# A minibinder against a gamma-glutamylcyclotransferase-like protein

The binder covers the final helix of a gamma-glutamylcyclotransferase-like protein from Ptychodera flava, along with the loop leading into it and part of a neighbouring helix. The structures here come from computation, and the effects on binding are presumably sensible estimates, but none is a measurement.

Target sequence: MSSTLFFGYSTTLLDERVFEIVPTAKFRTIAKLQNHKLVFNDAANYESPWHGATANIVPCDGEEVWGVVYETEQPNIGVLEKHLVGERGIYVAHGVMVTTPKGKMLTCTCLKLRDPLPLEGVPSPQYLSVLIAGAVQKNLPKDYIAKLKSSKHNSYDGKIGISEKILLASI

Starting binder sequence: QTIREFMKENVKEFLEEQKKNKGKISKKDIEKFMKKLLKKLEKKFIENNDDDSEEIYEEIYRLMTRLLFGFKILYGY

This is the structural model for those sequences.
Amino acid sequence: MSSTLFFGYSTTLLDERVFEIVPTAKFRTIAKLQNHKLVFNDAANYESPWHGATANIVPCDGEEVWGVVYETEQPNIGVLEKHLVGERGIYVAHGVMVTTPKGKMLTCTCLKLRDPLPLEGVPSPQYLSVLIAGAVQKNLPKDYIAKLKSSKHNSYDGKIGISEKILLASI
Amino acid sequence: QTIREFMKENVKEFLEEQKKNKGKISKKDIEKFMKKLLKKLEKKFIENNDDDSEEIYEEIYRLMTRLLFGFKILYGY
């Protein structure tokens, strides 16, 4: 069974989220994806259990996306794909090259939206809070954390089933 | 039964009760639950174990702090 590197920039910034999906994943390092920016998109013909837009990456010269590199077994990429938003095929595997703080380059698999709607959406506060919690947990650069905290969000204040799983995993 | 296991059981029960509220859980509901849970933990794990009460209290406090942070993530307050 072969191992692979996964680059997480979404709710997978938080160990509690990754662990509840893929218990055998191992943290390796933080890293950045250069010449991309973090956006929040809705996906065509899909209603997210996060009740808002979810994280995606798009090319953008001079911008960067910070994230976390996990080592996991190759079949677990499919498990992440299925569970990230509760439905397979919404996010799909995409190869990227990321740079560690020491300047080492790593080839990783990440997940990005297959069919993002052209206009940016807004995440729910609960979704954004998981990203911020993960960024703080991993000591990502302070200016990146501040950028996440400044993101617009909707006013959803109801139940999110995935958040309940994260809650139980936190204790 | 461990402190963590007992806490998870009580959290699951609380979440099931809140499904009846059309998906809304207020900050006030969370605070009430957390106070009730602390009392149950003290009764079950401190009042029945004289030898280790300081260490048990520290673990309860730590886990309650983590649970409160988890609720903050879930509901963004």

Each mutant is built from and compared with the incumbent, the best design so far. Replacements are always in the binder, and a losing set is discarded whole.

## The target's tip and charged loop

Take K24D/L63A/R66M/Y75H. Binder K24 forms a salt bridge with target D157, L63 and R66 graze target I171, and Y75 has no lasting partner. Does this mutant reduce predicted binding? Yes, sharply, and no reliable bound arrangement emerges. D24 would face another acid, a plausible penalty, though the other replacements may share the blame.

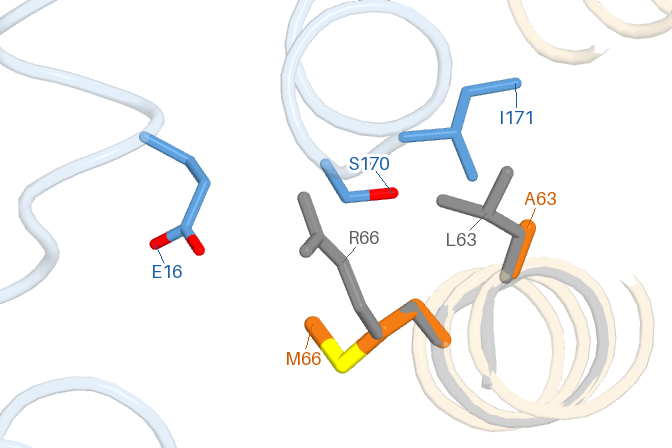
R66M and L63A near target E16, S170 and I171, with old side chains gray, new ones orange and target residues blue. Each close-up shows one of several predicted models, with close polar atoms joined by dashes; the description keeps to bonds found in a majority of the models.

In G23P/F71L, the binder's glycine brushes target D157 and K159, and its phenylalanine rests on target L167. Quick sanity check: gain, loss, or wash? A predicted loss, with the binder's placement uncertain. Proline may restrict the loop, or leucine may cover L167 less well than a ring.

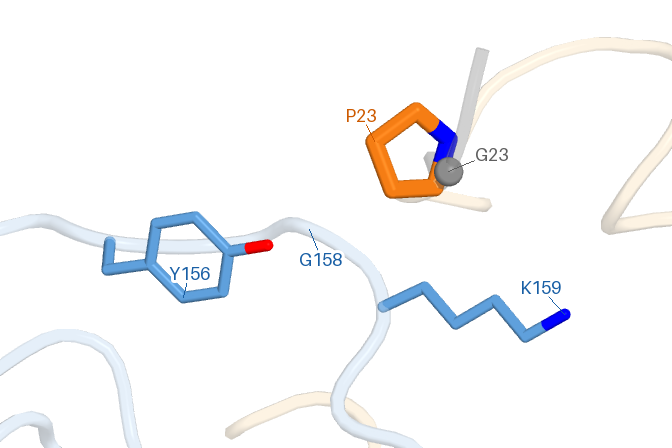
G23P near target Y156, G158 and K159.

How does R4L/K8L/I25V alter recognition, given that binder R4 hydrogen-bonds to the backbone of target I171, K8 lies against that residue, and I25 has no regular contact? Modelled recognition worsens, and the docking becomes doubtful. Leucine's side chain cannot supply R4's hydrogen bond, which may matter at the target's very tip.

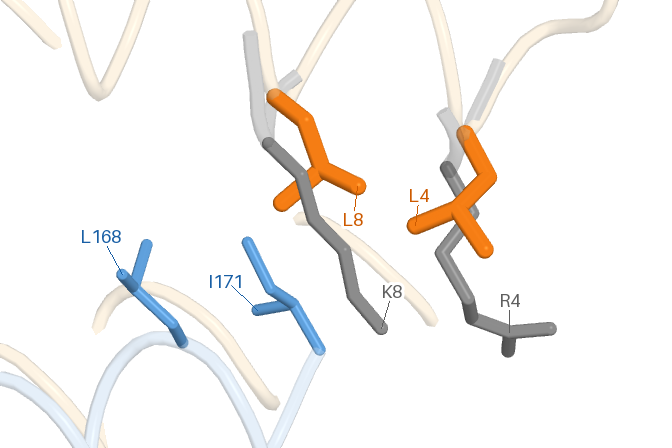
K8L and R4L beside target L168 and I171.

Now consider T2S/K19D/S53D/E54D. Binder K19 sits close to target K159, while the other three make no consistent contact. Is the binder improved? It appears so: predicted binding rises, and this mutant becomes the incumbent. D19 forms a salt bridge with K159, although binder L15 slips off target L167. Turning repulsion into attraction is the likeliest explanation, since the other replacements still lack partners, but it is not tested alone.

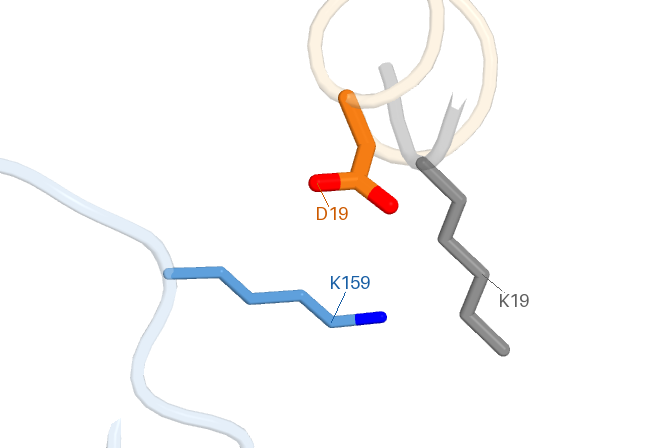
K19D with target K159.

## The face of the target's final helix

K8L/G70F/L74N changes a lysine lying against target L168 and I171, a glycine skimming target L167, and a leucine nestled among target S163, I166 and L167. Does it weaken binding? Yes, heavily in the prediction, which settles on no dependable complex. A ring may not fit where glycine was, and asparagine puts a polar group against largely oily neighbours.

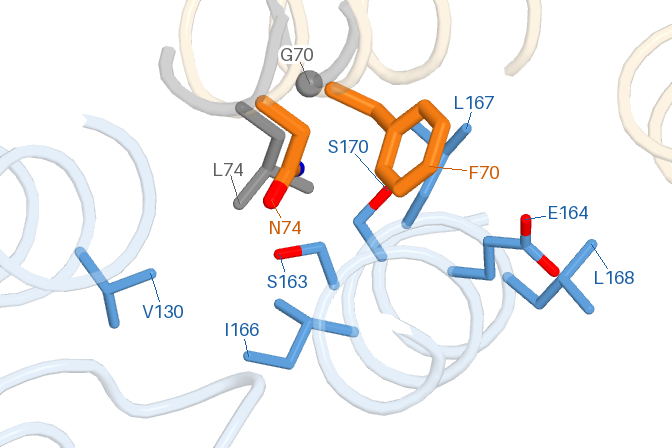
L74N and G70F near target S163, I166 and L167.

What about L67F/F71L/I73M, where binder L67 meets target L167 and I171, F71 meets L167, and I73 meets target A133: gain, loss, or wash? A large computed loss, without a trustworthy placement. All three positions stay hydrophobic, which suggests that shape matters as well as oiliness.

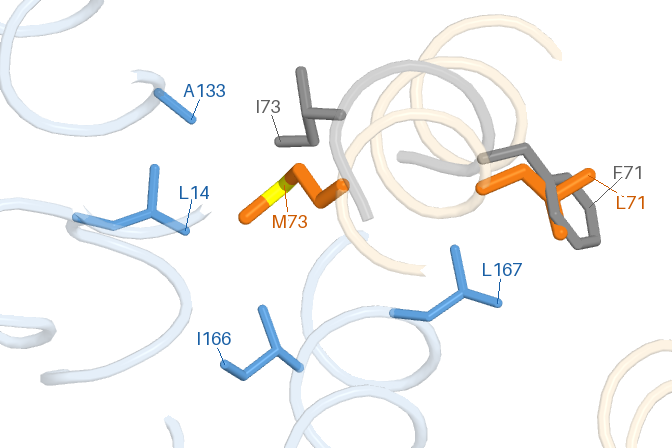
I73M and F71L near target L14, A133, I166 and L167.

Next comes K24R/R66I/F71L/L74I. In the incumbent, K24 leans on target D157, R66 hydrogen-bonds to the backbone of target S170, and F71 and L74 both cover target L167. What happens to recognition? It is predicted to worsen greatly, leaving the binding mode unresolved. Isoleucine cannot make R66's side-chain hydrogen bonds, and both residues over L167 change shape, so several causes are possible.

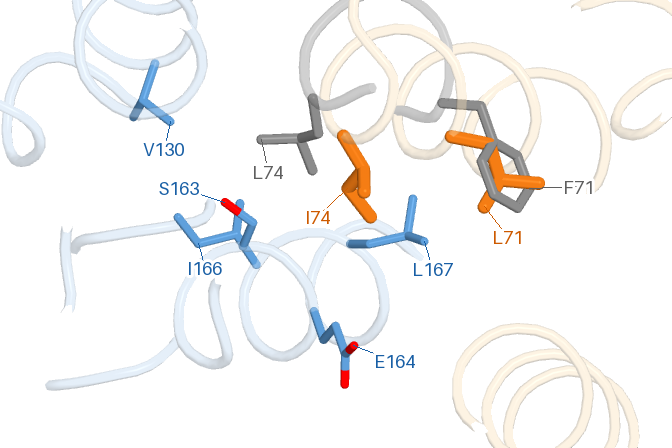
L74I and F71L near target S163, I166 and L167.

R4K/V11I/L67I/L74M looks conservative. Binder R4 bonds to target I171, V11 touches target L168, L67 spans target L167 and I171, and L74 sits among target S163, I166 and L167. Is this an improvement? It appears not; predicted binding worsens. K4 loses the hydrogen bond, I11 makes only glancing contacts, I67 keeps just I171, and M74 shifts to target K159, S163 and E164. Binder F69 gains target L14, but M7 leaves I171. The looser hold on the helix and its tip probably outweighs the gain.

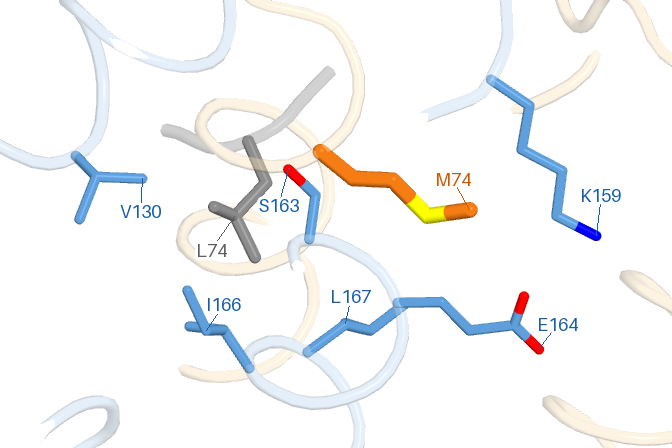
L74M among target K159, S163, E164, I166 and L167.

Does F71I/L74S/Y75E reduce binding, when binder F71 and L74 press against target L167 and Y75 only skirts target S163, E164 and L167? Yes, by a wide predicted margin, with no convincing docked structure. Serine removes much of the hydrophobic cover, and glutamate could be repelled by E164.

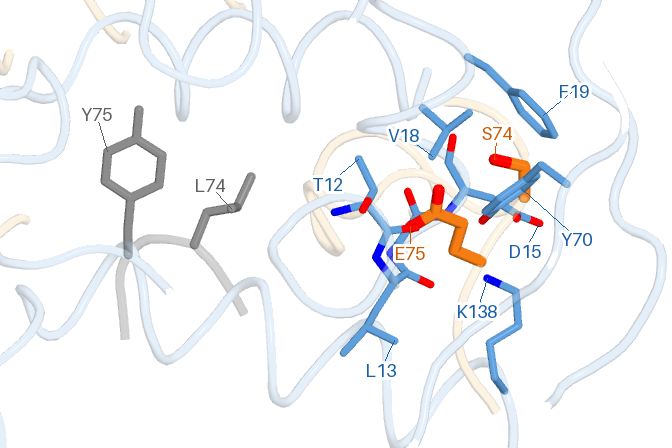
L74S and Y75E, shown with target residues including L13, L14, D15 and V18.

Y75L/Y77Q replaces that same lightly engaged tyrosine and the binder's last residue, which has no steady partner. Gain, loss, or wash? A large predicted gain, giving a new incumbent. L75 just reaches target Q126, and Q77 grazes target S129. Binder V11 and L15 now lie against target L167, while L74 leaves target I166 and D19 nears the like charge of target E164. Shedding bulky rings may let the binder settle better, but these modest contacts do not explain so large an effect.

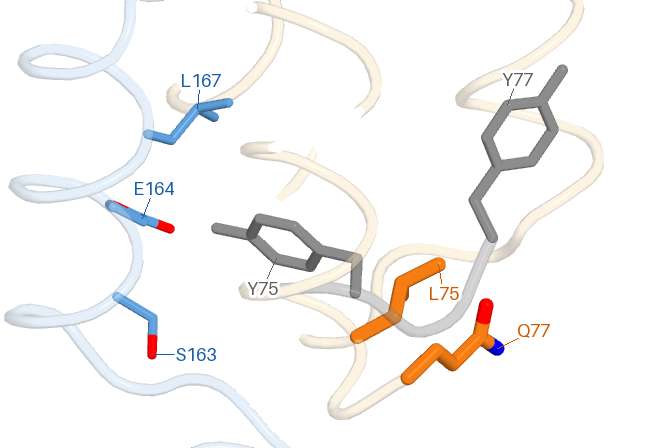
Y75L and Y77Q with target S163, E164 and L167.

## The binder's first and third helices

In K12L/L15Y/G76S, binder K12 rests on target L168, L15 on target E164 and L167, and G76 flanks target P125, Q126 and S129. How does recognition respond? It deteriorates badly in the prediction, and the binder finds no secure position. Tyrosine may be too bulky for L15's place, or the binder's tail may need glycine's flexibility.

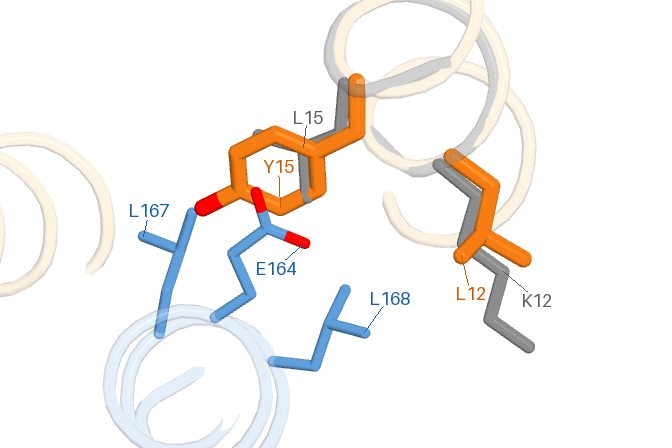
L15Y and K12L near target E164, L167 and L168.

Consider D53S/L63F/L67A. Binder D53 makes no regular contact, L63 hardly reaches target I171, and L67 touches both I171 and target L167. Is the design better for it? It appears so: computed binding improves, and all three replacements carry forward. S53 remains unengaged, but F63 and A67 both meet I171, as binder V11 and R66 now do. Binder M7 loses I171, and R66 gives up its earlier hydrogen bond to target S170. Perhaps the small alanine makes room for the ring one turn away, together cradling I171 better.

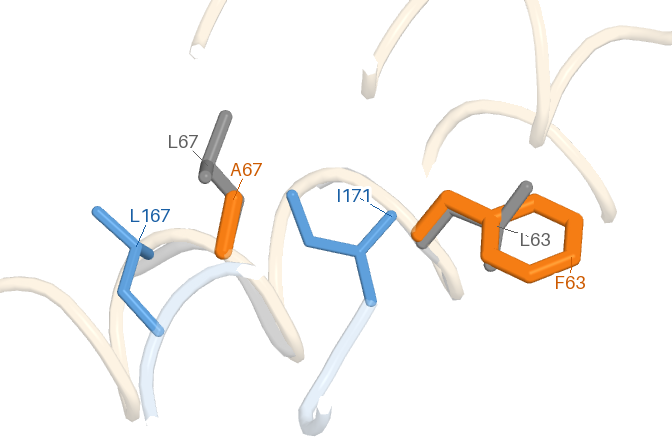
L67A and L63F beside target L167 and I171.

L15F/K24R/L74M alters binder L15, lying on target E164 and L167, K24, paired with target D157, and L74, now against target S163 and E164. Does binding drop? Yes, the prediction is weaker. F15 adds target L168 and binder I73 gains target V130, but R24 keeps the salt bridge without the close packing, and M74 retains only S163. Those losses may be responsible; added contacts evidently guarantee nothing.

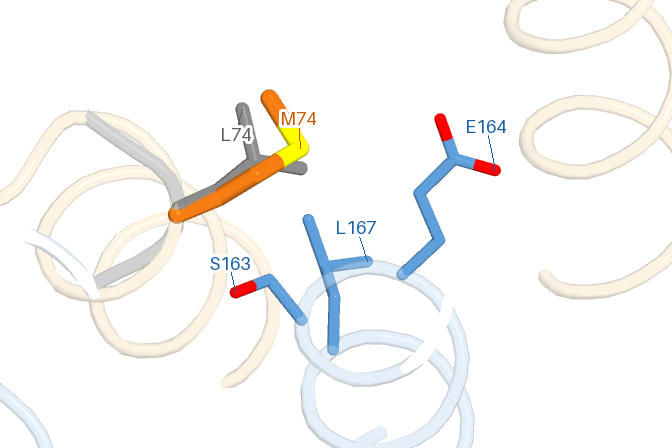
L74M beside target S163, E164 and L167.

With K8M/L15D/Q77E, the old residues touch target I171, target E164 and L167, and, faintly, target S129, respectively. Do we gain, lose, or break even? We lose a great deal of predicted binding, and the complex is ill defined. D15 would put a negative charge beside both the acidic E164 and the oily L167, making it the natural suspect.

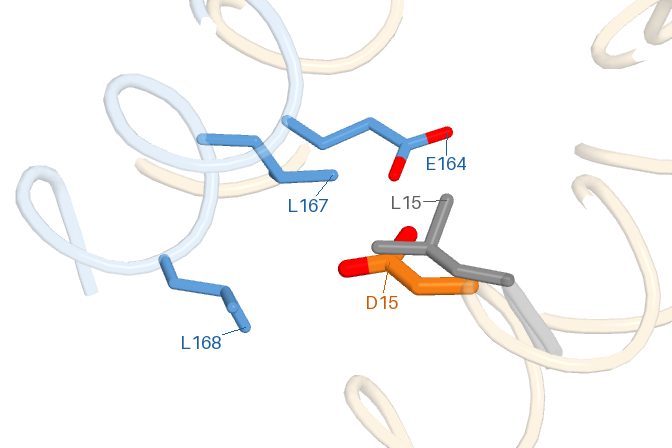
L15D near target E164, L167 and L168.

How does R4S/L15D/F71M/L75I affect recognition, given that binder R4 bonds to target I171, L15 and F71 share target L167, and L75 brushes target Q126? Predicted recognition falls steeply, with no clear seat for the binder. The same aspartate appears, now with a serine probably too short to reach I171 and no ring at position 71.

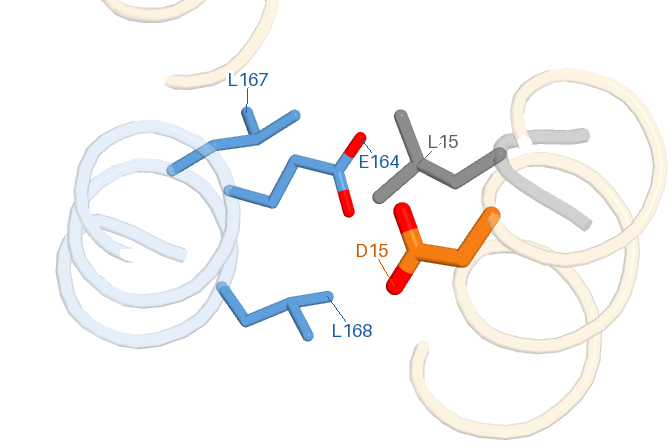
L15D shown against target E164, L167 and L168.

In L15F/F71Y/I73V/Q77E, binder L15 and F71 again start on target L167, I73 touches target A133 and makes a backbone hydrogen bond to target S129, and Q77 grazes S129. Is the binder improved? It appears not; modelled binding is much worse and the placement unreliable. Tyrosine's hydroxyl may be awkward to bury, and valine may fall short of A133, though neither is isolated.

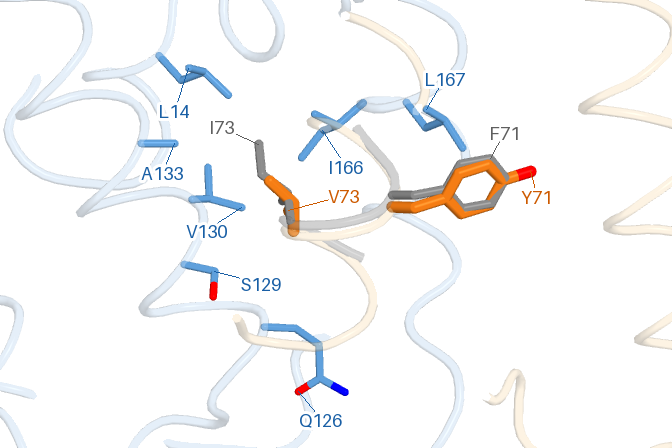
I73V and F71Y near target S129, A133, I166 and L167.

## The whole interface

The best design is the D53S/L63F/L67A mutant. With position 53 restored to serine, it differs from the start by T2S/K19D/E54D/L63F/L67A/Y75L/Y77Q. Its predicted binding is far better than the starting binder's, and its interface is modelled with confidence.

Final binder sequence: QSIREFMKENVKEFLEEQDKNKGKISKKDIEKFMKKLLKKLEKKFIENNDDDSDEIYEEIYRFMTRALFGFKILLGQ

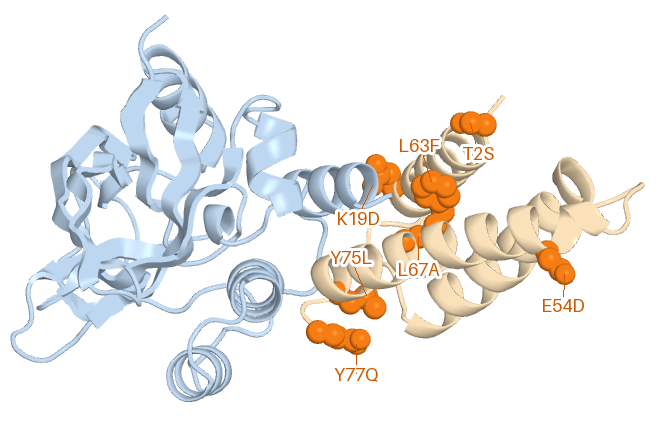
The final complex, with the target pale blue, the binder pale orange and side chains that differ from the start as orange spheres.

What does this target want? The predictions favor a fitted hydrophobic cover over target L167, L168 and I171. Binder V11, L15 and F71 cover L167, the long side chains of K8 and K12 lie along I171 and L168, and a large F63 with a small A67 fits against I171. Arginines at binder positions 4 and 66 hold the tip. Binder F69 and I73 supply nonpolar contact with target A133, and L74 lies against target S163 and E164.

At the loop, the predictions favor opposite charges: binder D19 for target K159, and binder K24 for target D157. At the binder's tail, they prefer leucine and glutamine to the pair of tyrosines.

They argue against an acid at binder position 15 or 24, polar residues at 74, and even conservative changes to R4, L15, F71 or L74. Every mutant altering one of those four fares worse, although each carries other replacements, so these warnings remain inferences.